The starting design is a nanobody that lies across a helix and a neighboring strand of its target, a PASTA domain-containing protein.

Target: MYHGSVTLTEARNYLRSELLAVAAIVVPDQTPTVTQDVGPVGQGALSDESGPESVCTITVETGDPTTTPDPEAQIGFAAETLESRGWKVTVSEPAEGRHELTARRQGYDLTVSAQTTDWRLTLTGQTPYVDDL

Starting nanobody: QVQLVESGGGLVQAGGSLRLSCAASGSIFSANTMGWYRQAPGKQREVVATSLSNGDTIYADSVKGRFTISRDNDKNTVDLQMNNLKPEDTADYYCRALLLRRGVPAESYWGQGTQVTVSS

Structure prediction before any mutation:
């Protein structure tokens, strides 16, 4: 397990590449789109801030608008893909048609979300907190 | 607890066929997904074919139309039929099972692998 000297820029690039790669595997005939790329954003702890650590948050969307949504199957395949790539995955109980998983790897956090009424698959990730860009 | 054992690998000429079989123990047929993966020397492991719990199958573009994944409940096996093999298919092939239970971390199982070599 290693994350000591990684810069925020390196973490952001890794996260973006991983999100795009996973999205392309899960929905292979579509080109994923980065819809959010926010950061650096500082740690928000009040009196207990440990210094100028920052994170980036990236969202990727993909999906085939010509198919009938099957969010349970999509989340299952996303879980398989992420686990095969070294992420620890937990699938949540569905709520109001939203199917979701969370995944963690070496301080990175990732959420995959799918809806019964929407063909889109959304992947949102966050880097670890790091000191530098 | 799940154990996976692959068989059926070997040396075959280009254009030939092989059938890989994955023998499973325990509760593999309660698994949410099963897949076949491969790893060529010096390359990253990649997905070849996936069988989902709802019966859907997904294939890598490089093998579509040539490979077929299937389950045999009577023999407790998951097979990969590989037709029209190409030298690029040369790799170690691994069977994989992923068990999902809501609210807890997923459990991932891998076989030990079987070697496929396709000669030109």
């Amino acid at each position: 397990m290693y994350h000591g000297s990684v810069t925020l820029t390196e973490a952001r690039n890794y996260l973006r590449s991983e999100l795009l790669a996973v999205a392309a595997i899960v929905v292979p005939d579509q080109t994923p789109t980065v819809t959010q790329d926010v950061g650096p954003v500082g740690q928000g702890a009040l009196s207990d801030e440990s210094g100028p650590e920052s994170v980036c948050t990236i969202t990727v969307e993909t999906g085939d608008p010509t198919t009938t949504p099957d969010p349970e199957a999509q989340i299952g395949f996303a879980a398989e893909t992420l686990e095969s790539r070294g992420w620890k995955v937990t699938v949540s109980e569905p709520a109001e048609g939203r199917h979701e998983l969370t995944a963690r790897r070496q301080g990175y956090d990732l959420t995959v979300s799918a809806q019964t009424t929407d063909w889109r698959l959304t992947l949102t990730g966050q880097t670890p907190y790091v000191d530098d860009l | 607890q799940v154990q996976l054992v692959e068989s059926g690998g070997g040396l075959v000429q280009a254009g030939g066929s092989l059938r890989l079989s994955c023998a499973a123990s325990g509760s593999i047929f309660s698994a949410n997904t099963m897949g076949w993966y491969r790893q060529a020397p010096g390359k990253q492991r990649e997905v070849v074919a996936t069988s989902l719990s709802n019966g859907d199958t997904i294939y890598a573009d490089s093998v579509k139309g040539r490979f077929t994944i299937s389950r045999d409940n009577d023999k407790n096996t998951v097979d990969l039929q590989m037709n029209n093999l190409k030298p690029e298919d040369t790799a170690d092939y691994y069977c994989r099972a992923l068990l999902l239970r809501r609210g807890v971390p997923a459990e991932s199982y891998w076989g030990q692998g079987t070697q496929v070599t396709v000669s030109s």

Numbering is sequential along each chain, without an antibody scheme. The nanobody's CDR2 covers the target's Phe77, its Thr33, Tyr37 and Arg96 gather around the target's Glu80, and its CDR3 pairs backbone to backbone with the target's Val89 and Val91. Structures are computed, and every statement about binding is a prediction from a modeled interface, not a measurement.

Each round mutates the template, the best nanobody so far.

Round 1. What happens with arginine in place of Thr50, and leucine in place of both Arg96 and Gly103?

Result: The combination is expected to hurt greatly, and no reliable pose emerges. Thr50 lies against the target's Phe77, Arg96 against its Glu80, and Gly103 pairs with its Val91, so several footholds are disturbed together.

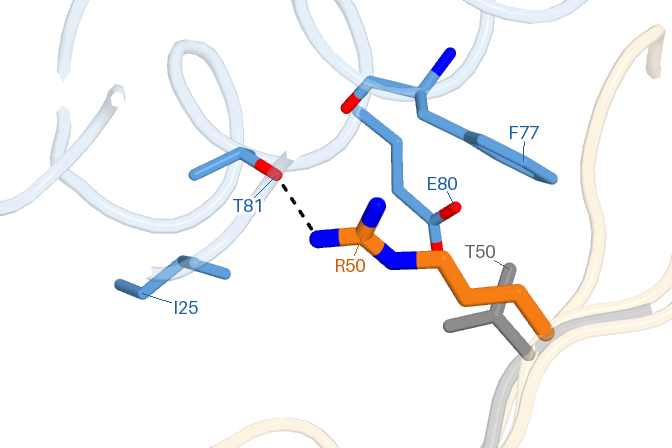
Arginine in place of Thr50 near target Phe77 and Glu80, with the old side chain gray, the new orange and the target's residues blue. The close-ups each come from a single predicted structure, whose polar contacts are dashed; some don't hold up in repeat predictions, and the text doesn't count them.

Round 2. How does the nanobody fare with lysine in place of both Leu100 and Arg102, and isoleucine in place of Pro105?

Result: Binding is far less likely, by the model, which cannot place the variant confidently. Lysine preserves the charge Arg102 offers the target's Glu72 and Glu93, but at 100 it may suit the nonpolar target residues Ala79 and Val91 poorly.

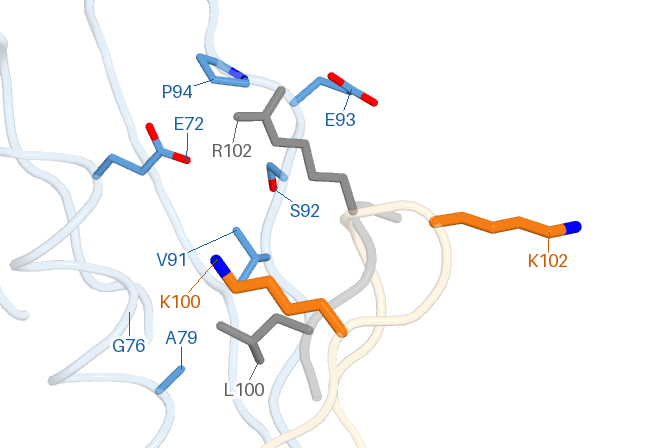
Lysines in place of Leu100 and Arg102, laid onto the earlier pose near target Glu72, Ala79 and Val91.

Round 3. What about serine in place of Thr33, tyrosine in place of Arg102 and glutamate in place of Pro105?

Result: These mutations are computed to be favorable and become the template. Ser33 keeps the hydrogen bond to the target's Glu80. Tyr102 gives up arginine's salt bridges but lies along target residues Val91 to Pro94. Glu105 reaches the target's Lys88 and forms a salt bridge with its Arg104, while the nanobody's Arg96 gains one with target Glu83. These gains plausibly outweigh the losses, including Asn54's hydrogen bond to target Asp70.

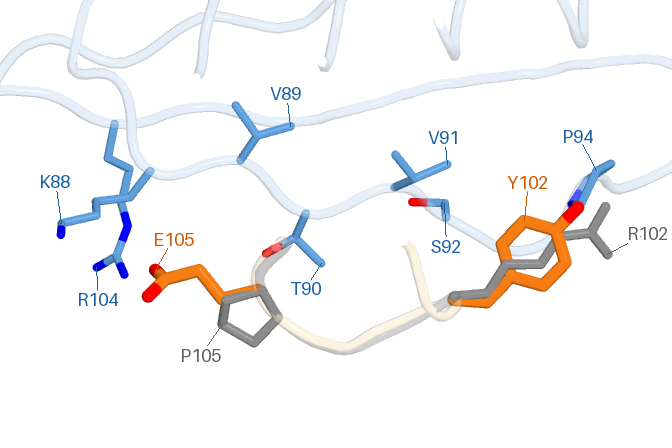
Tyrosine in place of Arg102 and glutamate in place of Pro105, near target Lys88, Pro94 and Arg104.

Round 4. What does asparagine in place of Ile58 do?

Result: It is expected to help, and is carried forward. Both side chains rest on the target's Phe77, so the contacts leave the gain unexplained.

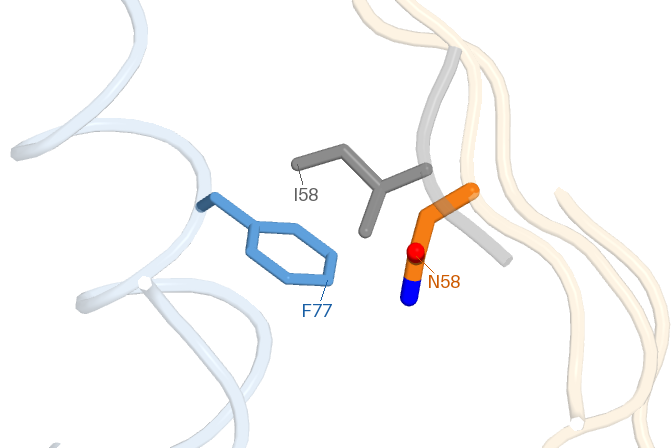
Asparagine in place of Ile58 beside target Phe77.

Round 5. And leucine in place of Arg101?

Result: The mutation is computed to be strongly unfavorable. Either residue only grazes the target's Val91, so contacts offer no explanation. Losing a positive charge near an acidic target may matter, as might a change in CDR3's shape.

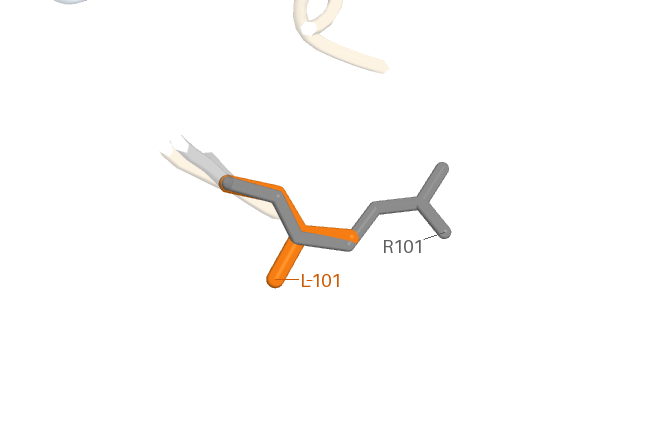
Leucine in place of Arg101, with no target residue close enough to draw.

Round 6. What follows from glutamate in place of Ser33, valine in place of Leu98 and phenylalanine in place of Tyr102?

Result: The model makes binding much less likely and settles on no pose. Glu33 would bring a negative charge toward the target's Glu80, and valine may be too short to match Leu98's contact with target Glu80 and Glu83. The loss of Tyr102's hydroxyl cannot be judged separately.

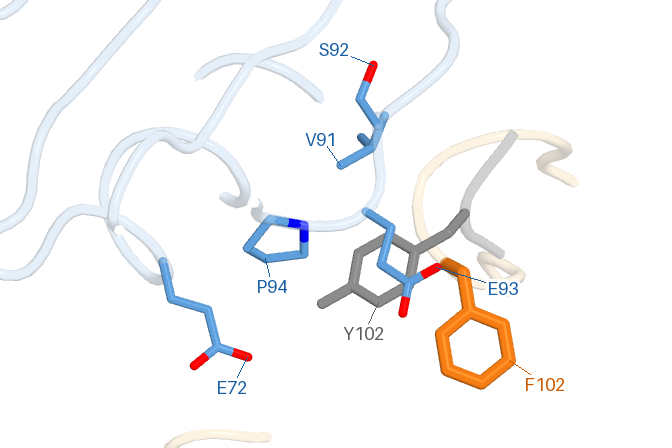
Phenylalanine in place of Tyr102, laid onto the earlier pose near target Val91 to Pro94.

Round 7. How do tyrosine in place of Phe29, arginine in place of Tyr102 and proline in place of Glu105 perform?

Result: They are expected to hurt badly, leaving the pose uncertain. Phe29 has no lasting target contact, while the other mutations remove the ring beside the target's Pro94 and the acid beside its Lys88. Yet the starting design has a pose with Arg102 and Pro105, so context probably matters.

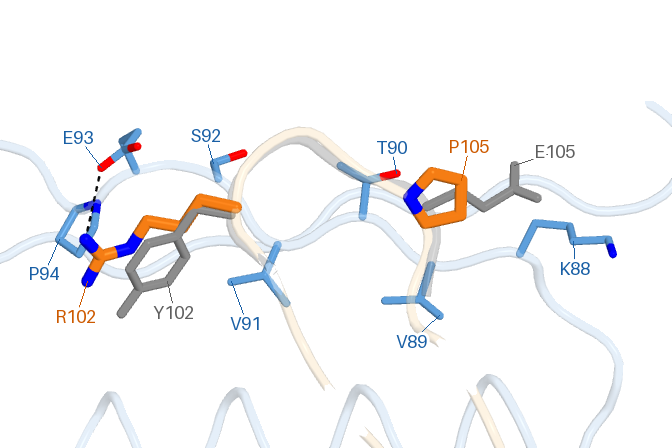
Arginine in place of Tyr102 and proline in place of Glu105, along target Lys88 to Pro94.

Round 8. What comes of arginine in place of Leu52, glutamate in place of Asn58 and isoleucine in place of Ala106?

Result: The set is computed to be very unfavorable, with no dependable pose. Charges arrive where CDR2 meets the target's nonpolar Ala73 and Phe77, and a branched side chain may crowd its Val89. Any of these could be responsible.

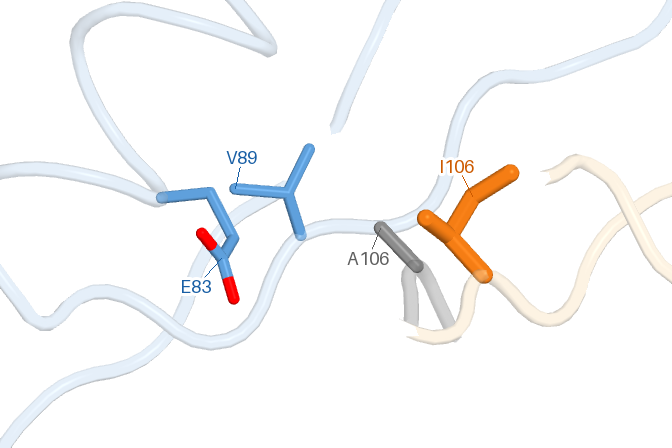
Isoleucine in place of Ala106, laid onto the earlier pose near target Glu83 and Val89.

Round 9. What about proline in place of Ala106, on its own?

Result: Binding becomes far less likely, by the model, and the pose is no longer trustworthy. Ala106 shares a backbone hydrogen bond with the target's Val89. Proline lacks an amide hydrogen and restricts the backbone, so it probably disrupts this pairing.

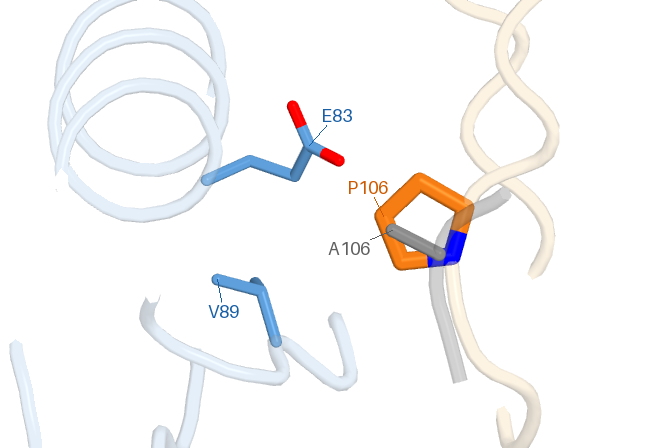
Proline in place of Ala106 near target Glu83 and Val89.

Round 10. What is the effect of glycine in place of Ser33, phenylalanine in place of Leu52 and lysine in place of Gly103?

Result: The mutations are expected to hurt. The nanobody shifts, with Phe52 meeting the target's Phe77 and Glu80 instead of Ala73. Gly33, like serine, only brushes target Glu80. Lys103 keeps the backbone bond to target Val91 and adds a salt bridge to target Glu93. However, Tyr37 leaves target Ser84 and Asn58 leaves target Phe77, which may cost more than the new contacts return.

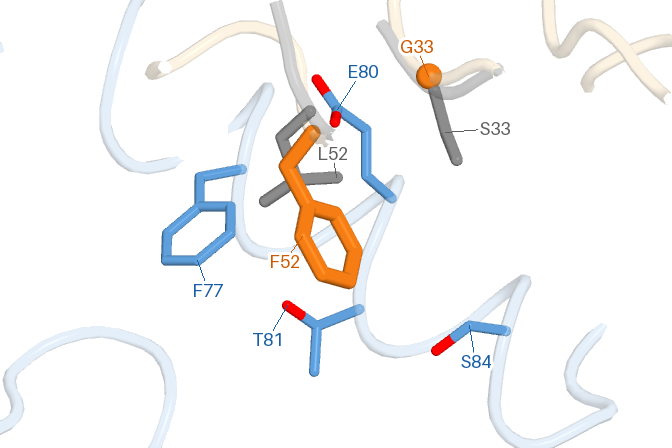
Phenylalanine in place of Leu52 and glycine in place of Ser33 near target Phe77 and Glu80, with the old binder laid onto the new pose.

Round 11. How about tryptophan in place of Asn58, methionine in place of Tyr102 and asparagine in place of Ser108?

Result: This variant is computed to be unfavorable. Trp58 trades the target's Phe77 for its Ile25, and Met102 misses its Ser92. Asn108 preserves a hydrogen bond to target Glu83, but Arg96 loses its salt bridge there. These scattered losses may add up.

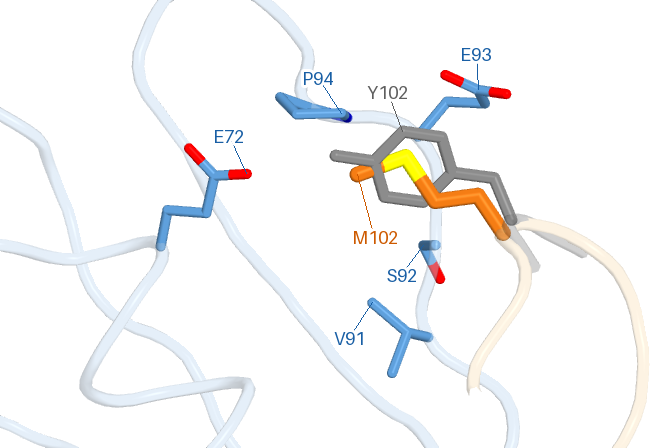
Methionine in place of Tyr102 near target Val91 to Pro94.

Round 12. What happens with arginine in place of both Tyr102 and Val104, and proline in place of Glu105?

Result: A large loss is expected, and no convincing pose is found. Val104 hardly meets the target. The mutations at 102 and 105 repeat those of round 7, which casts suspicion on that pair without separating its members.

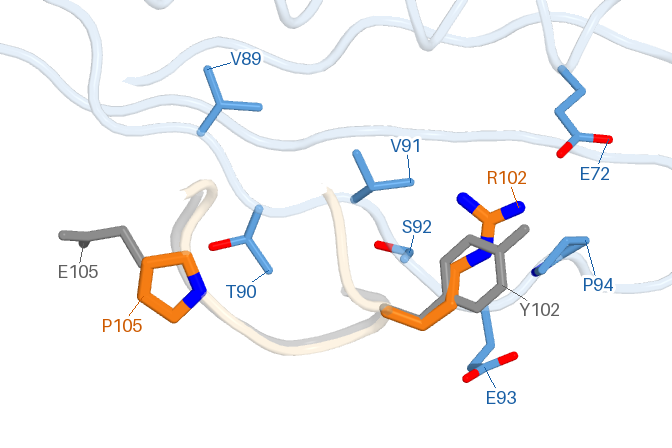
Arginine in place of Tyr102 and proline in place of Glu105, along target Val89 to Pro94.

Round 13. What do valine in place of Leu98, methionine in place of Leu100 and arginine in place of Ser108 bring?

Result: The model finds binding much less likely and the placement unclear. Both leucines cover the target's helix, and Ser108 hydrogen-bonds to its Glu83. Arginine suits that acid in charge but may be too bulky. Val98, shared with round 6, is another suspect.

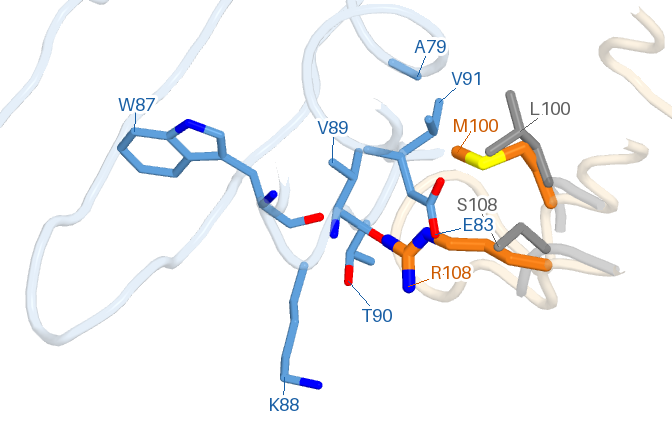
Arginine in place of Ser108 and methionine in place of Leu100, laid onto the earlier pose near target Ala79, Glu83 and Val91.

Round 14. What about asparagine in place of Arg96, proline in place of Tyr102 and threonine in place of Ala106?

Result: Together they are computed to be highly unfavorable, without a credible pose. Asparagine cannot reproduce Arg96's salt bridges to the target's Glu80 and Glu83, and the other mutations may disturb CDR3's fit along the target strand.

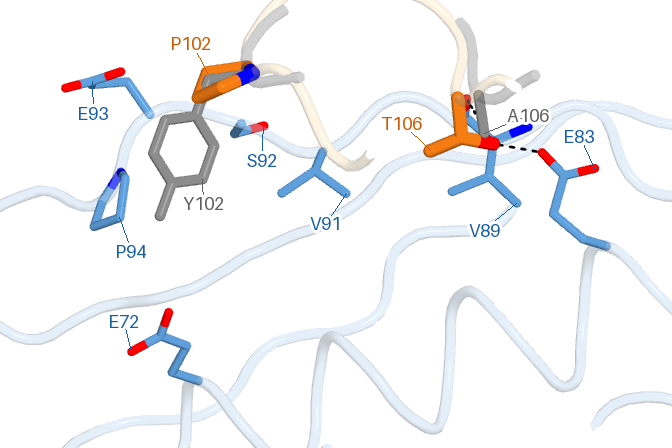
Proline in place of Tyr102 and threonine in place of Ala106, near target Val89 and Pro94.

Round 15. What follows from alanine in place of both Phe29 and Asp56, and tyrosine in place of Leu99?

Result: These are expected to help greatly, and form the new template. Asp56 sits near the target's Asp70, whereas Ala56 removes that like-charge pairing and touches target Phe77. Asn58 gains a hydrogen bond to the backbone of target Ile25 and contact with target Pro28. Relieved repulsion is a plausible cause, though positions 29 and 99, neither in steady target contact, could contribute indirectly.

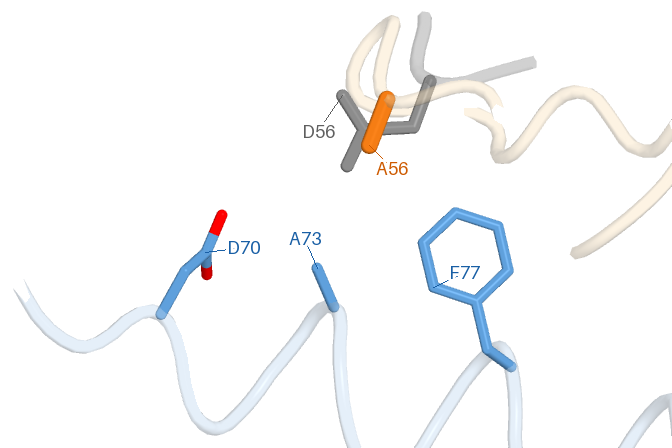
Alanine in place of Asp56 near target Asp70, Ala73 and Phe77.

Round 16. How do isoleucine in place of Leu100, arginine in place of Val104 and glycine in place of Ser108 fare?

Result: Binding is more likely, by the model, and all three are kept. Ile100 holds the target's Val91 but leaves its Ala79, the nanobody's Arg104 only skims the strand, and Gly108 forfeits the hydrogen bond to target Glu83. The benefit may lie elsewhere: Tyr37 gains a hydrogen bond to target Ser84, and Arg96 settles against target Glu80 and Glu83.

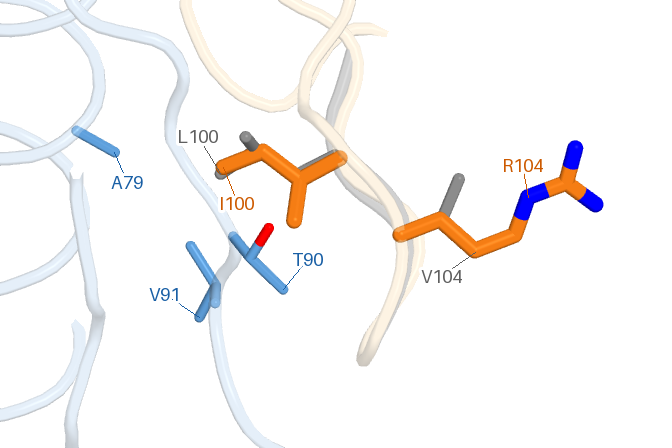
Isoleucine in place of Leu100 and arginine in place of Val104, near target Ala79, Thr90 and Val91.

Round 17. What about arginine in place of Asn58, aspartate in place of Glu105 and glutamine in place of Gly108?

Result: The combination is expected to hurt. Arg58 adds a hydrogen bond to the target's Ile25 backbone, Asp105 bonds with the target's Thr90 and Arg104, and Gln108 touches its Glu83. But Ser33 and Tyr37 lose hydrogen bonds to target Glu80 and Ser84, and Lys64 loses its salt bridge to target Asp29, apparently a poor exchange.

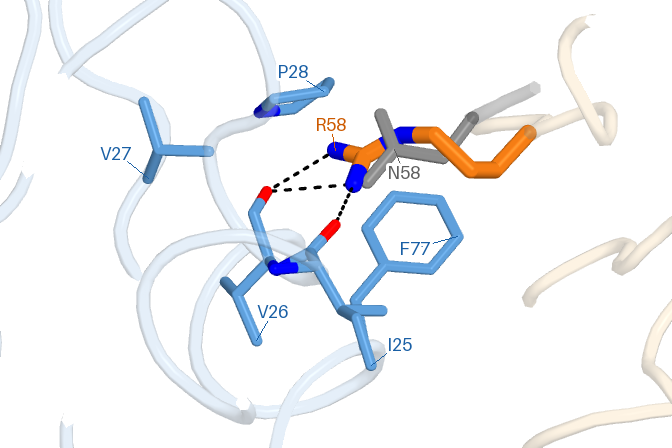
Arginine in place of Asn58 near target Ile25, Val26, Pro28 and Phe77.

The best design comes from round 16 and also carries the mutations of rounds 3, 4 and 15. It has a confidently modeled interface and is predicted to be far more likely to bind than the start.

Final nanobody: QVQLVESGGGLVQAGGSLRLSCAASGSIASANSMGWYRQAPGKQREVVATSLSNGATNYADSVKGRFTISRDNDKNTVDLQMNNLKPEDTADYYCRALYIRYGREAEGYWGQGTQVTVSS

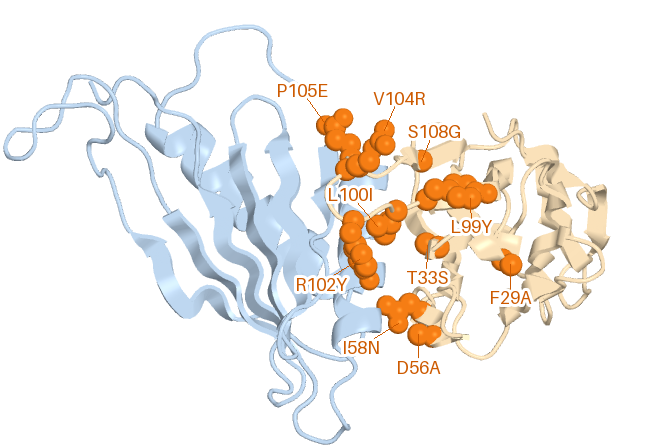
The final complex, target pale blue and nanobody pale orange, with side chains that differ from the start as orange spheres.

Against this target's helix, the predictions favor hydroxyl groups at nanobody positions 33 and 37, arginine at 96 and leucine at 98, all gathered around target Glu80, Glu83 and Ser84. Around target Phe77 they favor uncharged, modestly sized residues: Thr50, Leu52, Ala56 and Asn58.

Along the target strand, they favor backbone pairing through the nanobody's Gly103 and Ala106, an aliphatic residue at 100 against target Val91, tyrosine at 102 beside target Pro94, and glutamate at 105 near target Lys88.

The clearest things to avoid are proline at 106 and leucine in place of Arg101, each tested alone. Acids facing the target's Asp70 or Glu80, and bulky additions in CDR2, also look unfavorable, though that evidence comes from combined mutations.